Researcher: The target is a type II toxin-antitoxin system toxin of the RelE/ParE family, from Micromonosporaceae. Such toxins typically stop growth by attacking essential cell machinery. The site is a chemical mix: helices offer greasy leucine, alanine and methionine beside tyrosine and asparagine, while nearby strands add tryptophan, phenylalanine and glutamate. A binder has to cover the oily part without leaving the polar groups unpaired. How does a nanobody manage both?

Target sequence: MTKEWQFYEAPGGGSPVQKAIGKYQLTTAELARLYVVMNRVAEGRTRPGDVKALRDGVLEVRVRIGSRNFRLAYAELDGGLVLLGLHFFHKQRQVEDRHIDTAADRLKDWLSRHGA

Starting nanobody: QVQLQESGGGLVQPGGSLRLSCAASGFTSRYIFLRWYRQAPGEEREFVAFIDMFGVYTNYADSVKGRFTISRDNGKNTLYLQMNSLKPEDTAVYFCVAEDGNKRDSWGQGTQVTVSS

Modelled complex:
Amino acid sequence: MTKEWQFYEAPGGGSPVQKAIGKYQLTTAELARLYVVMNRVAEGRTRPGDVKALRDGVLEVRVRIGSRNFRLAYAELDGGLVLLGLHFFHKQRQVEDRHIDTAADRLKDWLSRHGA
Amino acid sequence: QVQLQESGGGLVQPGGSLRLSCAASGFTSRYIFLRWYRQAPGEEREFVAFIDMFGVYTNYADSVKGRFTISRDNGKNTLYLQMNSLKPEDTAVYFCVAEDGNKRDSWGQGTQVTVSS
């Protein structure tokens, strides 16, 4: 069964993941690379290195695009049928706690507003 | 299994506005690009507008630039086309199209737009 990607929206509206993707100025070809990995996750066809579990219910999709390593932090909801995208960022050396904290805070906010 | 349903077409006078909607059902995260095409009677289908999954990149046919705006609802697979300053030459059946990364296109049934005095 294919899982569904959804994306965190701030209380006032707005899509932090969409804004971050625009900030990094990915080309359409680069964005398609991200979608390929996301689709493997949604279809349960992950390859080694596609995903890593972090903390506080946060996982990450991992993708290398050119010389840059990107991460899409997410959570599994609704018994694993929903993949909630929380935070998109460029990894420099190792994942900094501030990125995991940002994703965890967004997850808490989302759950407080959507009855989970 | 994804099905696309257009709505919002109709009859409008020149200079008027319409907003088309396209709702997707049977969700997959495979669709990378969403497009609007149109087809007038006796003509081939013509590209109108394009948007990516996140709404970061858009593109338009020259004939509609500045008049039409493609958009999508965040967190949903719903595609919109806002059509302003409509002209008789915009008369056509409008189709939404979803493309995935595996060369698979899904087409809606189309909605008629008629611009006439």

Modeller: Residues are numbered straight along each chain, not by an antibody scheme. Every structure and every verdict on binding here is computed; nothing has been measured. The starting design has no pose the model trusts, so early rounds can be ranked but not explained by contacts.

Researcher: Begin with the binder's first loop, CDR1. What about Ser29 to Gln, a longer side chain that stays polar and uncharged?

Modeller: It is predicted to be harmless, with binding about level, so the starting design remains the best design so far. Neither version settles into a trusted placement, so no contact can be credited or blamed.

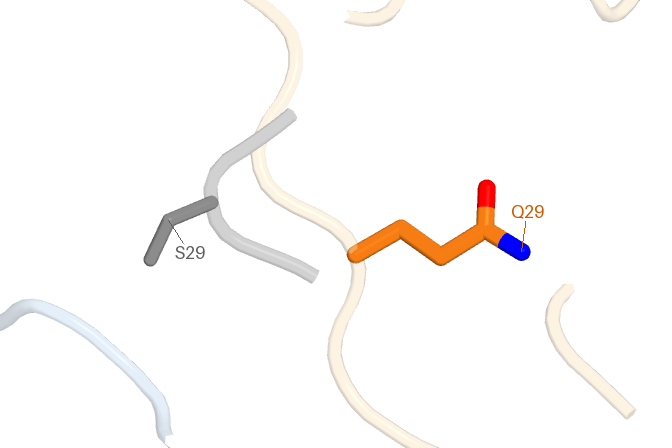
Ser29 to Gln in close-up, with the old side chain gray and the new one orange; no target residue, which would be blue, is close enough to be drawn. Each close-up shows one of several predicted models, with close polar atoms joined by dashes; some don't hold up in repeat predictions, and the text doesn't count them.

Researcher: Next, the second loop, CDR2. Asp52 to Glu keeps the negative charge and adds a little length. Does that matter?

Modeller: Hardly: this change is also computed to be neutral, and the best design so far stays as it was. The pose is still unsettled, but retained charge is a plausible reason for the small effect.

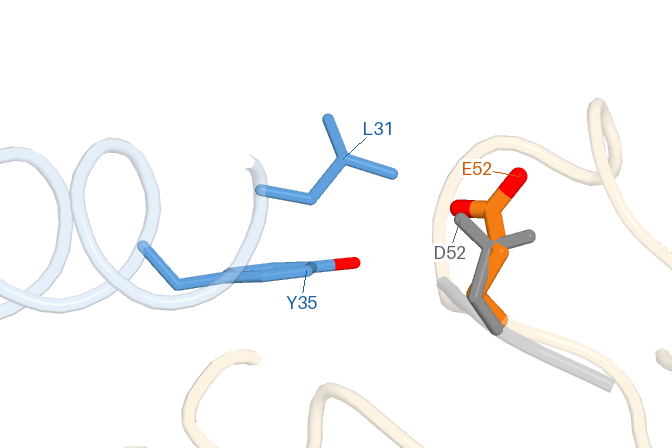
Asp52 to Glu, shown with target residues Leu31 and Tyr35.

Researcher: Further along CDR2, consider Tyr57 to Thr. It swaps a large aromatic ring for a small side chain, though both carry a hydroxyl.

Modeller: Predicted binding is weaker, and the change is dropped. No reliable contacts exist on either side of the comparison. Threonine's lost size and reach may be the cost, but that is an inference.

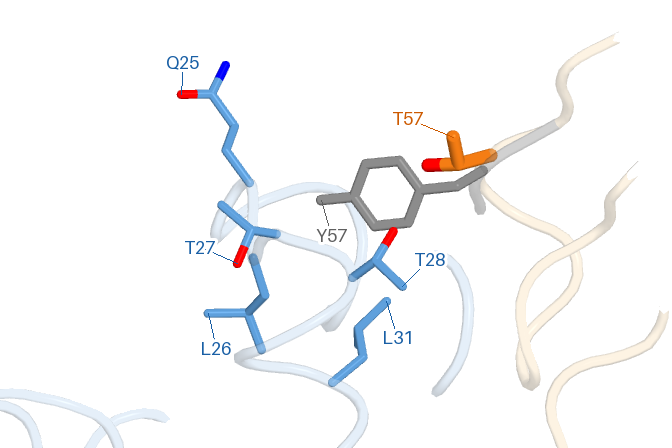
Tyr57 to Thr, shown with target residues Gln25, Leu26, Thr27, Thr28 and Leu31.

Researcher: Gly55, also in CDR2, has no side chain. What does Gly55 to Asn do, given that it adds a polar group and restricts the backbone?

Modeller: The change is predicted to be harmless, neither gaining nor losing appreciably, so it isn't carried forward. The model still finds no dependable placement, and what Asn55 might touch remains unknown.

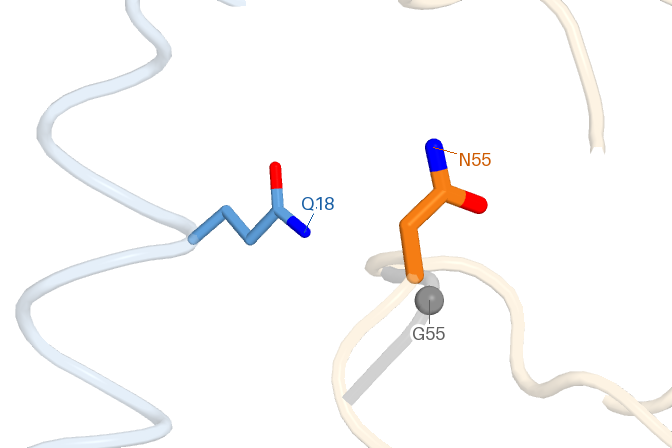
Gly55 to Asn, shown with target residue Gln18.

Researcher: Back at position 29 in CDR1, Ser29 to Ala removes the hydroxyl and leaves a small side chain. Is the hydroxyl needed?

Modeller: Apparently not in this design: binding is computed to be about the same, and the best design so far is unchanged. With no trusted pose, the contacts can't say more.

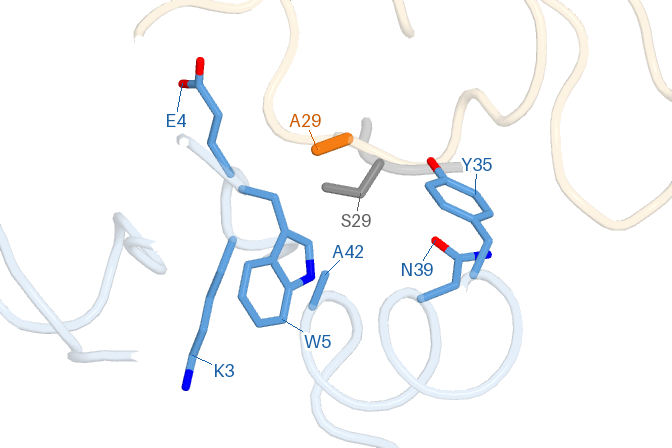
Ser29 to Ala, shown with target residues Lys3, Glu4, Trp5, Tyr35, Asn39 and Ala42.

Researcher: Now two changes together: Ile32 to Asp in CDR1 and Phe54 to Thr in CDR2. One brings in a charge, the other replaces a ring with something small and more polar.

Modeller: As a pair they are computed to be unfavorable, and neither is kept. Both reduce the binder's greasy surface, which may suit this partly oily site poorly. The round can't say which change does the damage, and there is still no reliable pose to consult.

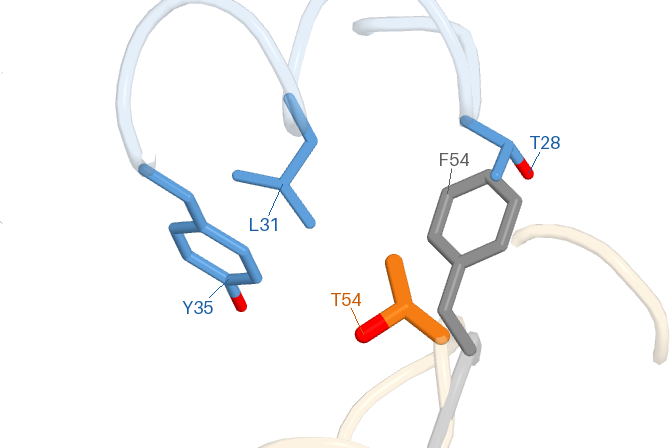
Phe54 to Thr, shown with target residues Thr28, Leu31 and Tyr35.

Researcher: Beside it in CDR2 is Met53. Met53 to Arg trades a flexible, greasy side chain for a long, positively charged one.

Modeller: Predicted binding is far stronger, and Arg53 is carried forward. The model now commits to a pose, in which the binder's Arg53 hydrogen-bonds to the target's Asn39. A likely reason is that arginine can pair with that polar residue, whereas methionine's side chain is a poor partner for it.

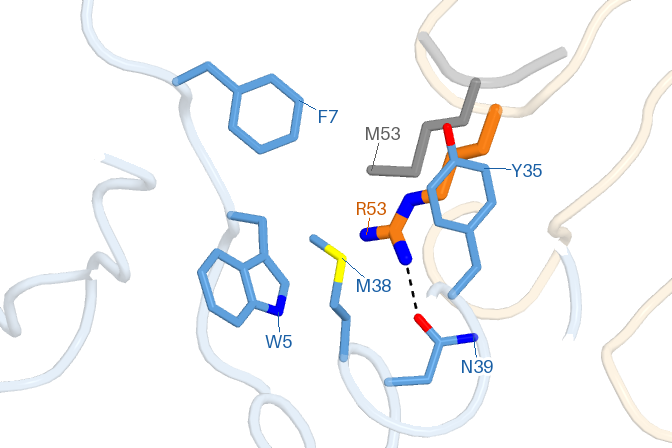
Met53 to Arg, shown with target residues Trp5, Phe7, Tyr35, Met38 and Asn39.

Researcher: With Arg53 in place, what happens on Ser29 to Tyr, which puts a large aromatic side chain in CDR1?

Modeller: It makes no real difference to predicted binding, so Ser29 stays. The serine only grazes the target's Thr2 and Asn39. Tyr29 instead rests against target residues Thr2 and Glu43, and the neighboring binder residue Arg30 forms a salt bridge with Glu43. The contacts don't explain why these additions bring no overall gain.

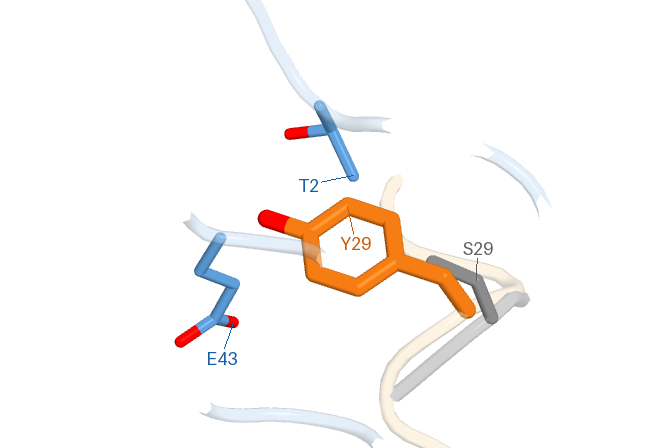
Ser29 to Tyr, shown with target residues Thr2 and Glu43.

Researcher: Then a CDR2 pair: Asp52 to Phe and Tyr57 to Gln. An acid becomes a greasy ring, and a ring becomes a polar amide.

Modeller: Together they are predicted to be very harmful, and the best design so far keeps both original residues. There, Asp52 hydrogen-bonds to the target's Tyr35 and lies against Leu31 and Tyr35. The side chain of Tyr57 hydrogen-bonds to the target's backbone at Ile21, Gln25 and Leu26, and also covers Gly22, Gln25, Leu26 and Leu31. With the pair changed, the trusted pose disappears. Phenylalanine's side chain can't replace the aspartate's hydrogen bond, which may contribute, but the two effects aren't separated.

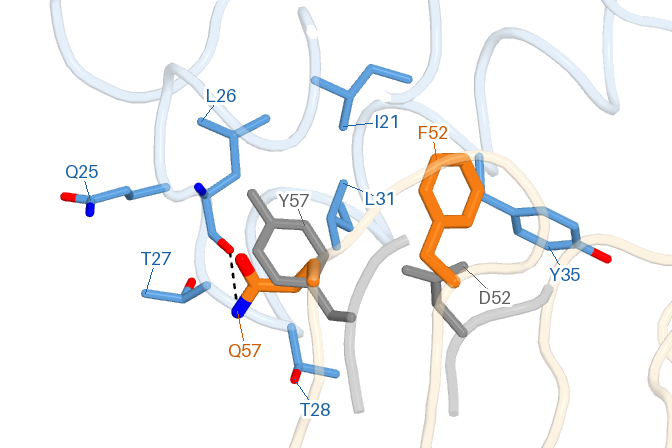
Asp52 to Phe and Tyr57 to Gln, shown with target residues Ile21, Gln25, Leu26, Thr27, Thr28, Leu31 and Tyr35.

Researcher: Over to the third loop, CDR3. Asp105 to Leu removes a negative charge and adds a greasy side chain. Does it reach the target?

Modeller: It doesn't, yet predicted binding is stronger, and Leu105 joins Arg53 in the best design so far. Neither Asp105 nor Leu105 holds a steady contact with the target, so the interface offers no explanation for the gain.

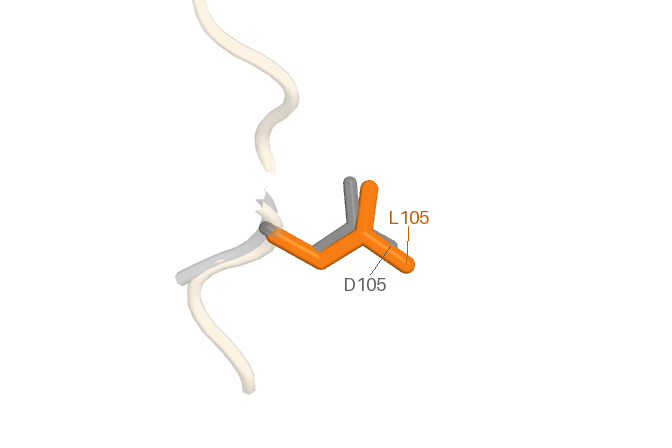
Asp105 to Leu in close-up; no target residue is close enough to be drawn.

Researcher: Another pair spans two loops: Phe50 to Thr in CDR2 and Gly101 to Lys in CDR3. The first loses a ring; the second gains a long, charged chain.

Modeller: This combination is computed to be highly unfavorable and is left out. Beforehand, Phe50 has no lasting target contact and Gly101 only brushes the target's Val36; afterwards the model has no trusted pose. Lysine's bulk and charge may fit badly near that greasy valine, but the loss of Phe50 could matter too.

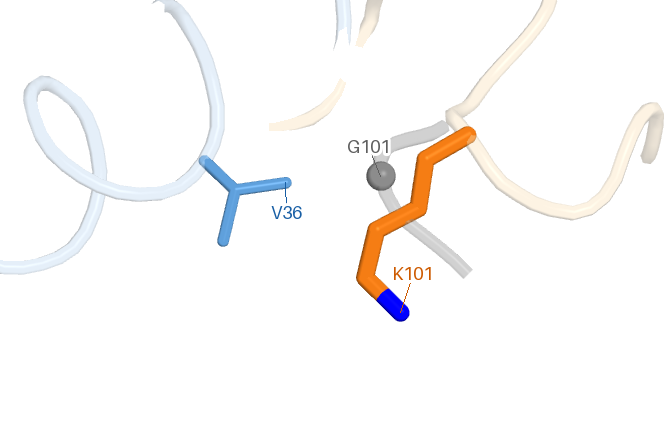
Gly101 to Lys, shown with target residue Val36.

Researcher: Position 29 again: Ser29 to Phe. It resembles the tyrosine change, minus the hydroxyl.

Modeller: Predicted binding is much weaker here, so Ser29 remains. In the best design so far, that residue's backbone hydrogen-bonds to the target's Asn39; with Phe29, the confident placement is gone. Size or aromaticity alone is a poor explanation, since Tyr29 looked harmless in an earlier design. The contacts leave the difference unexplained.

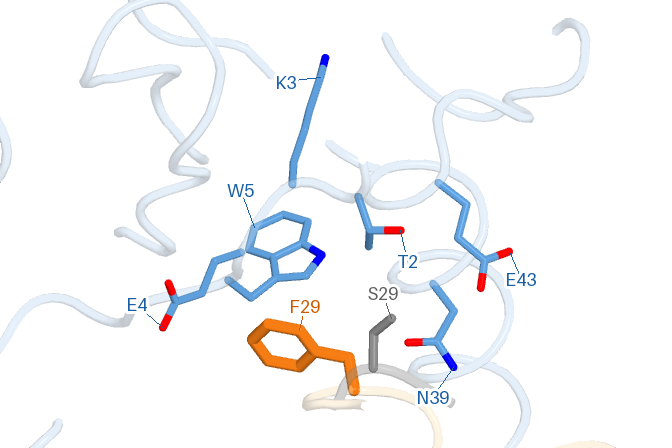
Ser29 to Phe, shown with target residues Thr2, Lys3, Glu4, Trp5, Asn39 and Glu43.

Researcher: What about two CDR2 changes at once, Gly55 to Ser and Tyr57 to Lys? One adds a small polar side chain, and the other replaces a ring with a long, charged chain.

Modeller: The pair is predicted to be helpful, and both residues are carried forward. Ser55 gains a backbone hydrogen bond to the target's Gln18, where Gly55 had no steady contact. At 57 the tally shrinks: Tyr57's hydrogen bonds to the backbone of Ile21, Gln25 and Leu26 go, and Lys57 lies only against Leu31. The new contact at 55 may help offset that loss, but neither change is tested alone.

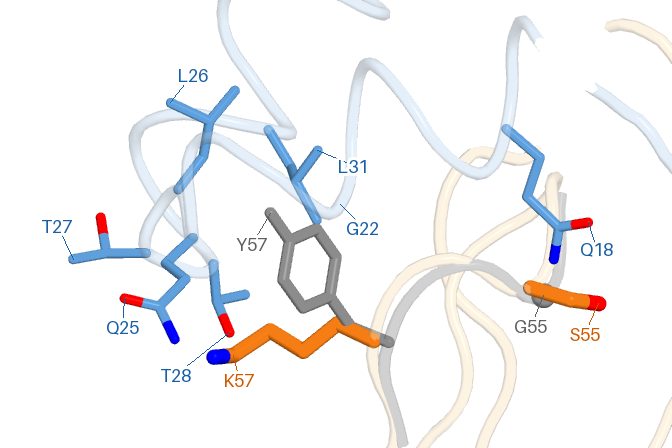
Gly55 to Ser and Tyr57 to Lys, shown with target residues Gln18, Gly22, Gln25, Leu26, Thr27, Thr28 and Leu31.

Researcher: In CDR3, Asn102 to Asp adds a negative charge at almost the same size. Does the target notice?

Modeller: Seemingly not. The change is computed to be neutral, and Asn102 stays. Neither residue keeps a steady contact with the target, which fits the small effect.

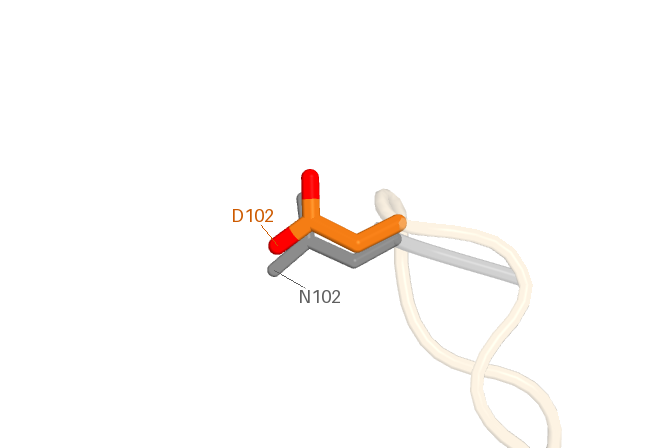
Asn102 to Asp in close-up; no target residue is close enough to be drawn.

Researcher: Next door, Lys103 to Gly strips away a whole charged side chain. Is that lysine doing anything?

Modeller: Little that the model can detect: its removal is predicted to be harmless, though not helpful, so Lys103 is retained. There is no steady target contact before or after, so little is lost at the interface.

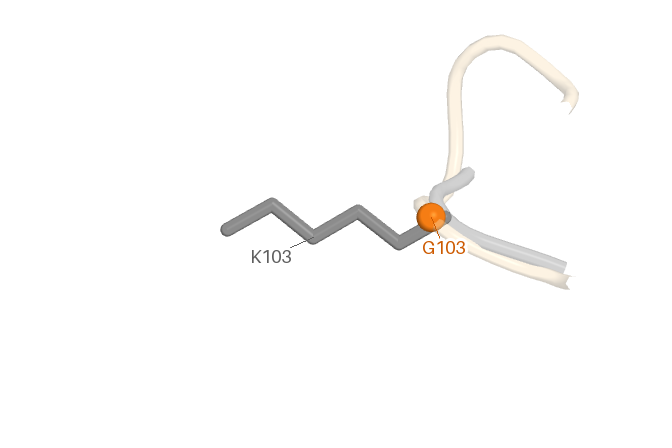
Lys103 to Gly in close-up; no target residue is close enough to be drawn.

Researcher: Now Arg53 to Met together with Ser55 to Gly, which restores the starting residues at both positions while leaving Lys57 and Leu105 in place.

Modeller: Predicted binding is far weaker, and Arg53 and Ser55 stay. Met53 does find the target's Tyr35, packing on it and making a backbone hydrogen bond, but Arg53's bond to Asn39 is lost. Gly55 merely skims Gln18. Elsewhere in the binder, Phe54 reaches Ile21, and Lys57 gains Thr27 and a hydrogen bond to Leu26's backbone. Against that, Arg30 loses its backbone bond to Asn39, and Phe33 loses Leu31 and Ala32. Losing arginine's polar partnership is a likely factor, though the round can't separate the two changes.

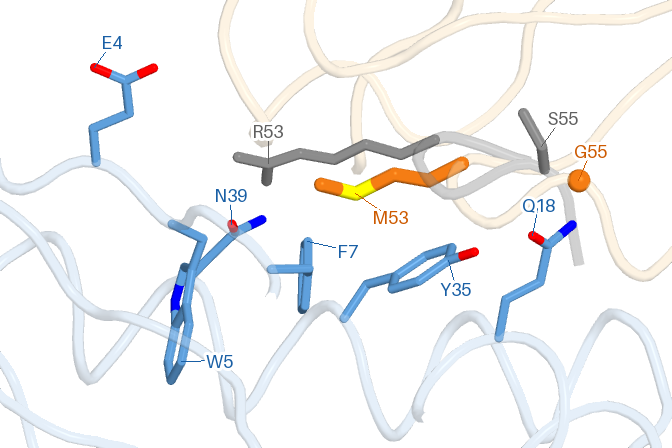
Arg53 to Met and Ser55 to Gly, shown with target residues Glu4, Trp5, Phe7, Gln18, Tyr35 and Asn39.

Researcher: Which design stands as the overall best, and how does it compare with the start?

Modeller: It is the one carrying Met53 to Arg, Gly55 to Ser, Tyr57 to Lys and Asp105 to Leu. Its predicted binding is far stronger than the starting design's, and its modelled interface is confident.

Final design: QVQLQESGGGLVQPGGSLRLSCAASGFTSRYIFLRWYRQAPGEEREFVAFIDRFSVKTNYADSVKGRFTISRDNGKNTLYLQMNSLKPEDTAVYFCVAEDGNKRLSWGQGTQVTVSS

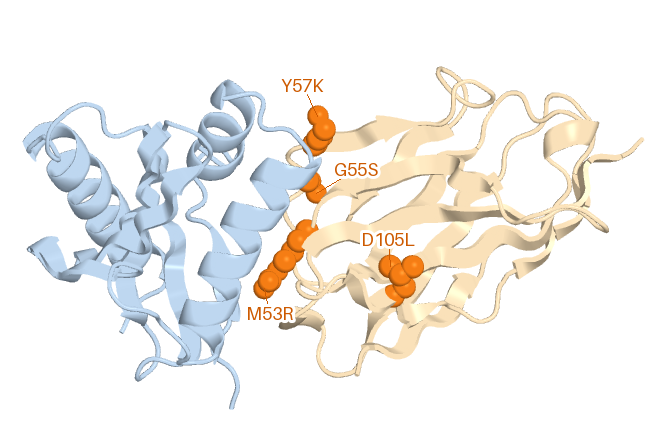
The whole final complex, with the target pale blue, the binder pale orange, and the side chains that differ from the start as orange spheres.

Researcher: So what does this target want from a binder?

Modeller: The predictions favor a greasy core with polar contacts around it, carried mostly by CDR1 and CDR2. In the final model, the binder's Ile32 and Phe33 cover the target's Ala32 and Tyr35, with Phe33 also meeting Thr28 and Leu31. Phe54 lies against Trp5, Phe7, Tyr35 and Met38. Greasy side chains suit these positions; putting Asp at 32 and Thr at 54 together looks harmful, though the blame can't be divided.

Position 53 favors a long side chain that can hydrogen-bond to the target's Asn39. Arginine has the clearest support: gaining it alone helps greatly, and losing it alongside Ser55 hurts greatly. Position 52 appears to want an acid: Asp52 bonds to Tyr35, Glu is tolerated, and Phe fails in company with Gln57.

Ser55 and Lys57 are favored as a pair, not as proven individual gains. At 57, Thr is unfavorable by itself. At 29, keep serine: Gln, Ala and Tyr bring no gain, and Phe is predicted to be very harmful. Leu105 is worth keeping although its benefit is unexplained, while positions 102 and 103 seem tolerant of the changes tried. The broader caution is to avoid judging a design by its number of contacts: Tyr29 adds some without a predicted gain, and Lys57 arrives with fewer in a design that ranks better.